# Tuning a minibinder against a bacterial anti-sigma factor antagonist

Target sequence: MFNTMRIEIEAPTSAGQAVIQLHGKLDANTTMIVEQTLLSEIAAGQKHLVIDCANMDFISSAGLKALIMAIKKTKVFGGTITLVALQKNVKDVLDMSGLLPLFIIQDTRAGTAK

Starting minibinder, 73 residues: SEEERERLKKELREKKRLVLQLEIFFLMMKDKEFVRFVINLFPAIKEYYKKGKVKEEYEQSKKEVKELEEKLQ

Here is the predicted structure of the unmutated complex.
């Protein structure tokens, strides 16, 4: 079955951050696979996730669940989630929900190389 | 009435925020290990949860959003 979400997992950065690209829409149809992918990376020991959002063009309330589950799990291990290159409509949803302060927000990956 | 229109826009934004937070709560409430986390994440919901009125507030807030949107057409 094809869905509207393609997920790419990159080799960790030189700083040891897991980088995950999201391509498409994060909604009720795709939130489960995104959630499972993020939680699996954290469970494998990736405390500091970088989510590249440049090609994610939509997020719904159901999609926000995946990010909330990931944030809760990273806090258990003292980790962080960085959202890179959020599109305006997606960033507006995160801001409206009150979730934006939970994440490190960056326009480009340059800030994640630390 | 420009002042009233701006007040209604602010009220609409706040009610939409509450509706969105309540939708997230209902998506997560069936998993009891996450209920406490979500309530602490959204303080506006915490008191409704303590009173057992989260569903009532959700339905009321949706009605209020529609009413505000009609006023701002």
């Amino acid at each position: 079955m094809f869905n509207t979400m393609r997920i790419e997992i990159e080799a960790p950065t030189s700083a040891g951050q897991a980088v995950i690209q999201l391509h498409g829409k994060l909604d009720a149809n795709t939130t489960m696979i995104v959630e499972q992918t993020l939680l699996s990376e954290i469970a494998a020991g990736q405390k500091h996730l970088v989510i590249d959002c440049a090609n994610m063009d939509f997020i719904s309330s159901a999609g926000l669940k995946a990010l909330i589950m990931a944030i809760k799990k990273t806090k258990v291990f003292g980790g962080t989630i960085t959202l890179v290159a959020l599109q305006k409509n997606v960033k507006d949803v995160l801001d409206m929900s009150g979730l934006l302060p939970l994440f490190i927000i960056q326009d480009t990956r340059a800030g994640t190389a630390k | 009435s420009e002042e009233e229109r701006e007040r209604l826009k602010k009220e609409l934004r706040e009610k939409k925020r509450l509706v969105l937070q309540l939708e997230i709560f209902f998506l997560m409430m069936k998993d009891k290990e996450f209920v406490r986390f979500v309530i602490n994440l959204f303080p506006a919901i915490k008191e409704y949860y303590k009173k057992g009125k989260v569903k009532e507030e959700y339905e009321q807030s949706k009605k209020e959003v529609k009413e505000l949107e009609e006023k701002l057409q």

The target is a bacterial anti-sigma factor antagonist, and the site spans two mostly helical stretches, Ser61 to Lys72 and Asp92 to Leu102. Nonpolar side chains such as Leu64, Ile68, Met96 and Leu99 lie among polar ones such as Ser61, Lys72 and Asp95. The binder meets them with its first two helices and a loop residue.

Every structure and every verdict on binding here comes from computation, not measurement. Each variant is built on the incumbent, the best design so far, and compared with it.

## 1. F37Y

Phe37, in the binder's second helix, rests against the target's Ile68 and Lys72. Tyrosine leaves predicted binding about the same, and the starting design remains the incumbent. The new ring touches the same two residues, so its added hydroxyl appears to be tolerated without contributing anything.

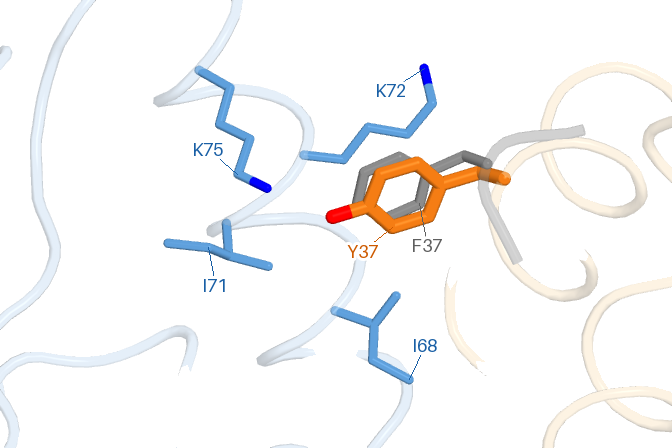
F37Y near the target's Ile68, Ile71, Lys72 and Lys75, with the old side chain gray, the new one orange and target residues blue. Each close-up shows one of several predicted models, with close polar atoms joined by dashes; a bond that most other predictions lack is treated as absent in the text.

## 2. L20Q

In the binder's first helix, Leu20 nestles among the target's Ser61, Leu64, Met96 and Ser97. Glutamine here is predicted to weaken binding and is not kept. It hydrogen-bonds to Ser61 and the Ser97 backbone and still leans on Ser97, but loses Leu64 and Met96. The polar bonds probably cannot repay the lost hydrophobic packing.

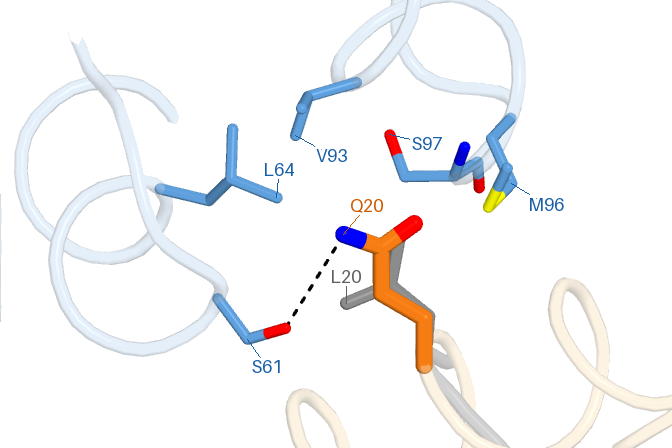
L20Q with the target's Ser61, Leu64, Val93, Met96 and Ser97.

## 3. L27A

Further along that helix, Leu27 touches the target's Ala62. The calculation is indifferent to alanine, so the incumbent stands. Ala27 only grazes Ala62 and Lys65, and the binder's Leu20 slips off the target's Leu64. A large side chain at position 27 seems dispensable.

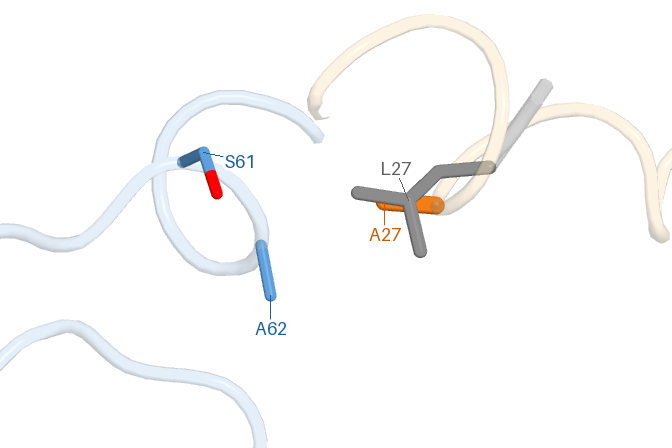
L27A beside the target's Ser61 and Ala62.

## 4. L20H

Histidine replaces the binder's Leu20, which contacts Ser61, Leu64, Met96 and Ser97 on the target. The calculation disfavors this variant, and leucine stays. No reliable pose emerges, so there are no new contacts to read. A rigid, polar ring may be a poor match for a spot that accommodates leucine's branched hydrocarbon.

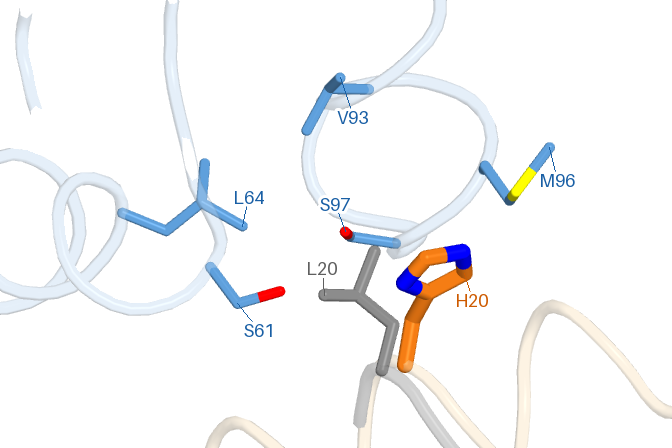
L20H shown with target residues Ser61, Leu64, Val93, Met96 and Ser97.

## 5. F37M

The binder's Phe37, lying on the target's Ile68 and Lys72, becomes methionine. Predicted binding is essentially unchanged, and the mutation is set aside. Met37 keeps Lys72 but trades Ile68 for Ile71 and Lys75, while several first-helix contacts rearrange. Together with the tyrosine result, this suggests that various large, mostly nonpolar side chains can serve here.

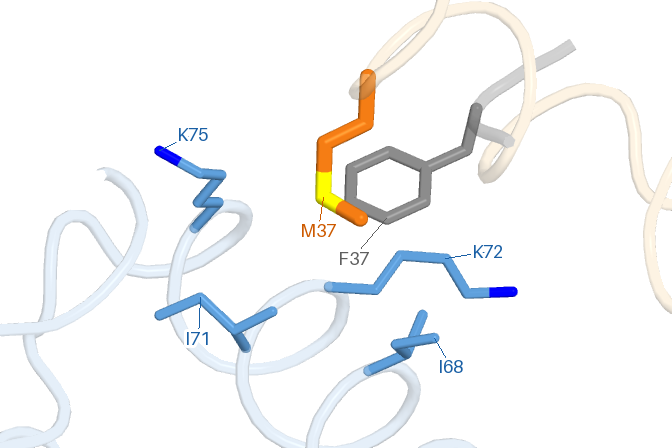
F37M near the target's Ile68, Ile71, Lys72 and Lys75.

## 6. L41R

Leu41, in the binder's second helix, sits against the target's Leu99 and Leu102. Arginine is predicted to weaken binding, leaving the incumbent in place.

Arg41 merely brushes the target's Gly98, Pro101 and Leu102. The binder's Asp31 gains a salt bridge to the target's Lys72, but Phe34 loses the target's Met69, and Phe37 loses both its partners. A charge on this nonpolar patch likely unsettles the whole helix's fit.

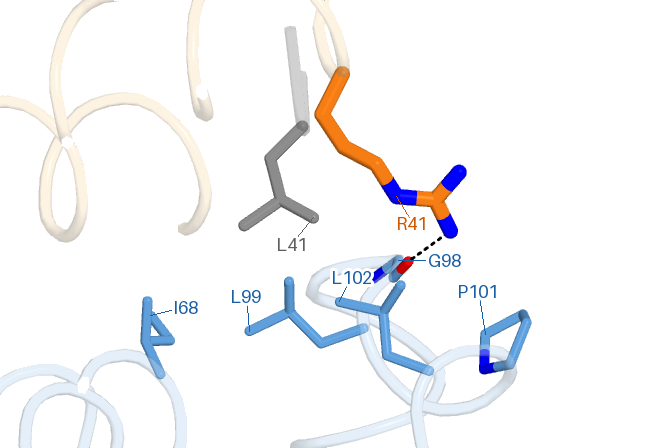
L41R among the target's Ile68, Gly98, Leu99, Pro101 and Leu102.

## 7. F42T

Phe42, a binder loop residue, covers the target's Leu99. Threonine is strongly disfavored by the calculation and is discarded. The complex cannot be modelled with confidence, so any explanation is tentative. A small, polar side chain may fail to cover Leu99 or to support the binder's own fold.

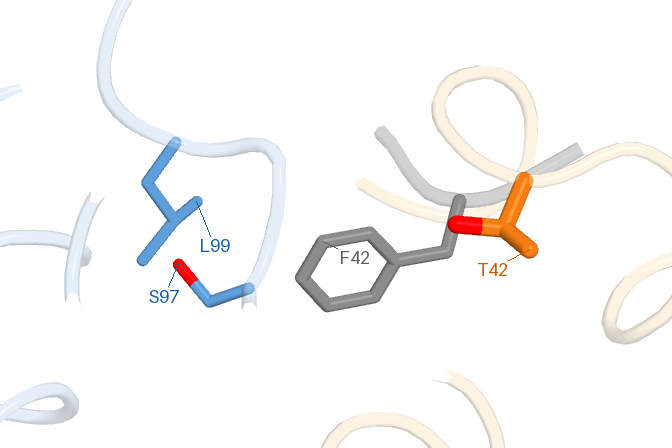
F42T, laid onto the earlier design's pose, with the target's Ser97 and Leu99.

## 8. F34N

In the binder's second helix, Phe34 lies against the target's Met69 and Lys72. Asparagine is predicted to strengthen binding greatly, and this variant becomes the incumbent.

Asn34 retains the Met69 contact and hydrogen-bonds to Lys72. A compact amide plausibly suits the lysine's charged tip better than a bulky ring does, although one new bond may not account for so large a gain.

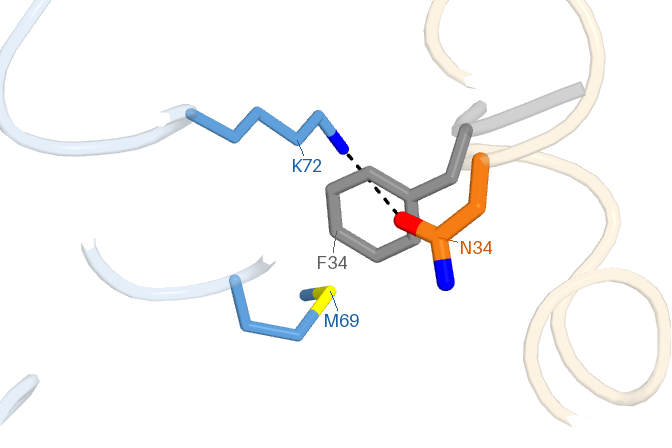
F34N beside the target's Met69 and Lys72.

## 9. Q21N

Gln21, in the binder's first helix, hydrogen-bonds to the backbone of the target's Ser97. Shortening it to asparagine makes no real difference to predicted binding, so glutamine remains.

Asn21 keeps that bond and also presses against Ser97, suggesting that either amide can reach. Two other hydrogen bonds disappear, from the binder's Arg17 to the target's Asp95 backbone and from Asn34 to the target's Lys72. The benefit of Asn34 therefore may not rest on its bond alone.

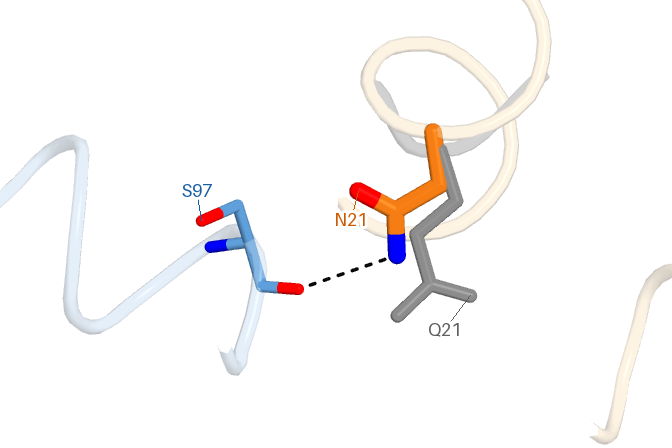
Q21N next to the target's Ser97.

## 10. K63R

The binder's Lys63, in its fourth helix, has no lasting contact with the target. Arginine is neutral in the calculation and is not adopted. It also finds no steady partner, as might be expected when one positive residue replaces another away from the interface.

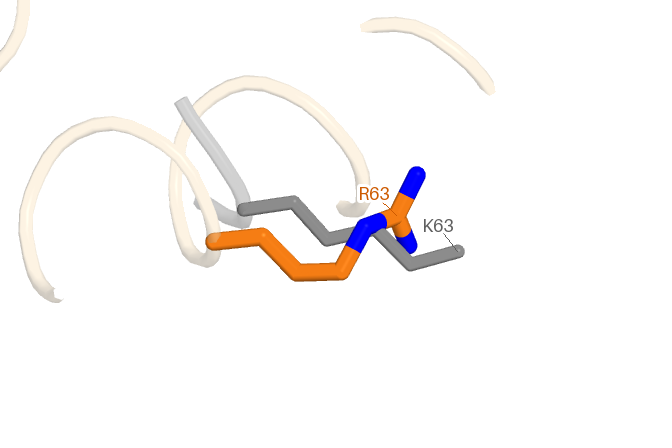
K63R, with no target residue close enough to draw.

## 11. N34T

The incumbent's Asn34 touches the target's Met69 and hydrogen-bonds to Lys72. Changing it to threonine is predicted to weaken binding, so asparagine is retained.

Thr34 only skims both residues, and a new salt bridge from the binder's Glu33 to the target's Lys72 does not compensate. Being small and polar is apparently not enough. Asparagine's reach and shape may matter, since threonine branches close to the backbone.

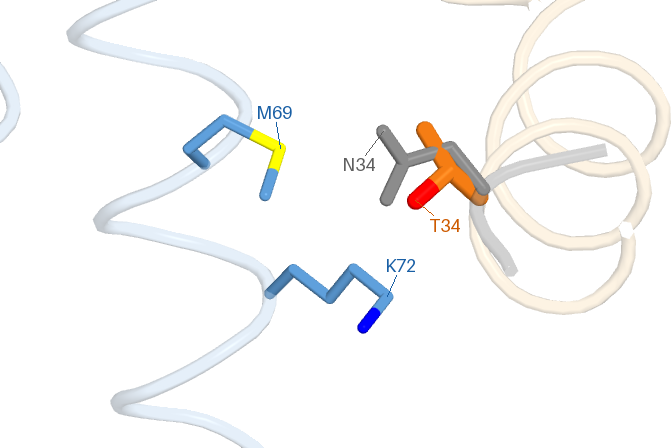
N34T with the target's Met69 and Lys72.

## 12. L41F

In the current incumbent, Leu41 contacts the target's Ile68 and Leu102. The calculation disfavors phenylalanine, and the mutation is dropped. The ring keeps Leu102 but loses Ile68. Since both arginine and phenylalanine fall short, this spot probably selects for leucine's size and shape as well as its nonpolar character.

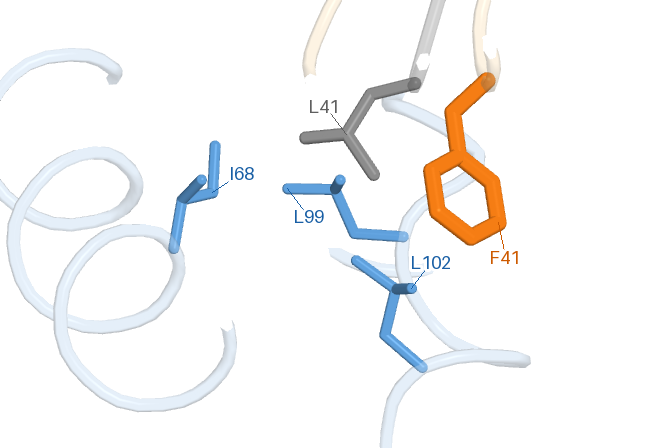
L41F near the target's Ile68, Leu99 and Leu102.

## 13. K16I

Lys16, in the binder's first helix, leans on the target's Met96. With isoleucine, predicted binding holds roughly level, and the incumbent is unchanged.

Ile16 also touches Met96, suggesting that either side chain's hydrocarbon portion will do. The binder's Arg13 loses its salt bridge to the target's Asp95, and Leu20 loses the target's Ser61 and Leu64, with no evident net cost.

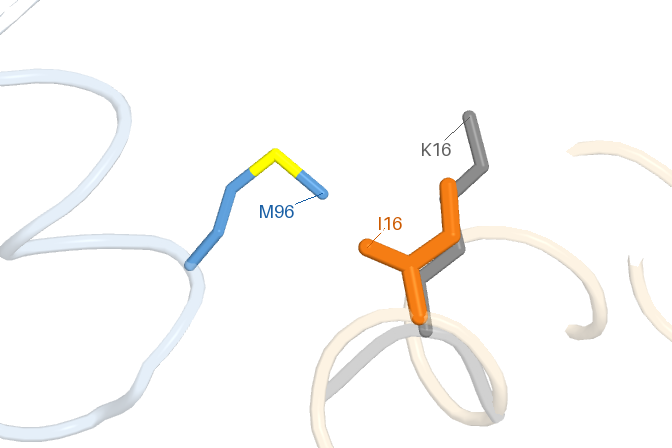
K16I against the target's Met96.

## 14. L20G

Glycine removes the side chain of the binder's Leu20, which fits among the target's Ser61, Leu64, Met96 and Ser97. This is predicted to weaken binding sharply, and leucine is kept.

Gly20 makes only a glancing contact with Ser61. Neighboring contacts shift, and the binder's Arg13 loses its salt bridge to the target's Asp95. An unfilled space and a more flexible helix could both contribute. Like glutamine and histidine, glycine lacks the nonpolar bulk this position seems to need.

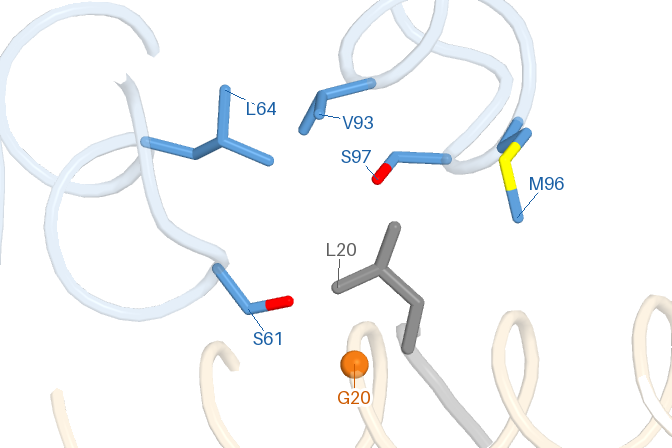
L20G amid the target's Ser61, Leu64, Val93, Met96 and Ser97.

## 15. R17G

Arg17, in the binder's first helix, hydrogen-bonds to the backbone of the target's Asp95 and Met96 and lies against Met96. Glycine is favored by the calculation, and the new incumbent carries F34N+R17G.

Gly17 hardly reaches Met96 and Ser97. The binder's Arg13 now settles onto the target's Met96, while Leu20 loses the target's Leu64. These contacts do not clearly explain the gain, though removing a long side chain may relieve crowding.

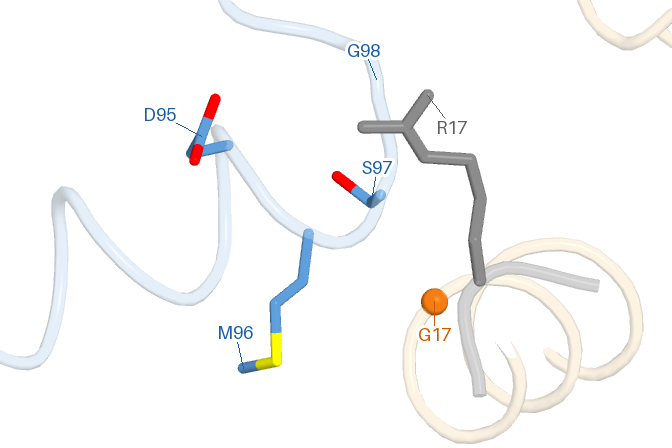
R17G beside the target's Asp95, Met96, Ser97 and Gly98.

## 16. F42Q

Glutamine replaces the binder's Phe42, the loop residue resting on the target's Leu99. The change is predicted to weaken binding and is not carried forward.

Gln42 leaves Leu99 and only grazes the target's Ser97. The binder's Lys16 loses the target's Met96, and Gln21 exchanges its hydrogen bond to Ser97 for simple packing. As with threonine, a polar side chain seems a poor substitute for the ring.

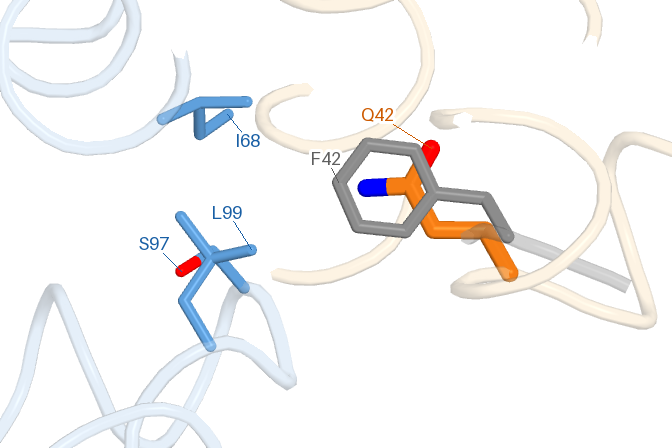
F42Q with the target's Ile68, Ser97 and Leu99.

## The resulting design

The best design is F34N+R17G: SEEERERLKKELREKKGLVLQLEIFFLMMKDKENVRFVINLFPAIKEYYKKGKVKEEYEQSKKEVKELEEKLQ

It is predicted to bind much more strongly than the starting design, with a confidently modelled interface. In this model, Asn34 touches the target's Met69, while the binder's Glu33 forms a salt bridge with the target's Lys72.

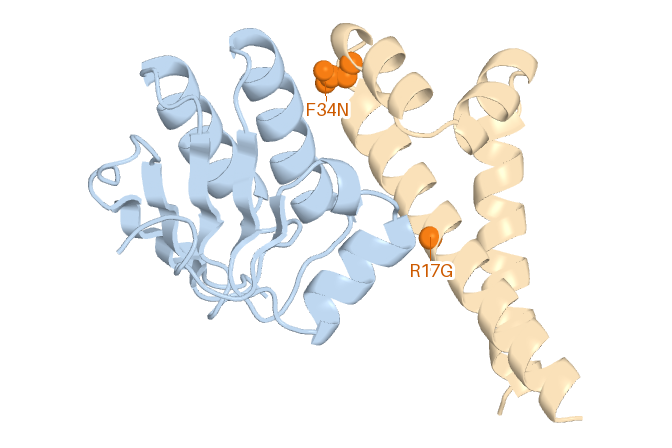
The final complex, with the target pale blue, the binder pale orange and side chains that differ from the start as orange spheres.

## What this target wants

The predictions favor nonpolar side chains at three binder positions: leucine at 20 near the target's Ser97, leucine at 41 against Ile68, Leu99 and Leu102, and phenylalanine at 42 over Leu99. They disfavor polar replacements at all three, as well as glycine at 20 and phenylalanine at 41.

Beside the target's Met69 and Lys72, they prefer asparagine at binder position 34 to either phenylalanine or threonine. At 17, they prefer glycine to arginine despite the lost hydrogen bonds, so adding polar contacts is not a dependable guide.

Binder positions 16, 21, 27 and 37 contact the target but tolerate the substitutions tried. The binder's Ile24 and Met28 cover the target's surface around Ile68, while Arg13, Glu23 and Glu33 pair with the target's Asp95, Ser61 and Lys72, respectively. None of these five is mutated, so their importance remains untested. Overall, the calculation favors a well-fitted nonpolar center with a compact amide beside the target's Lys72.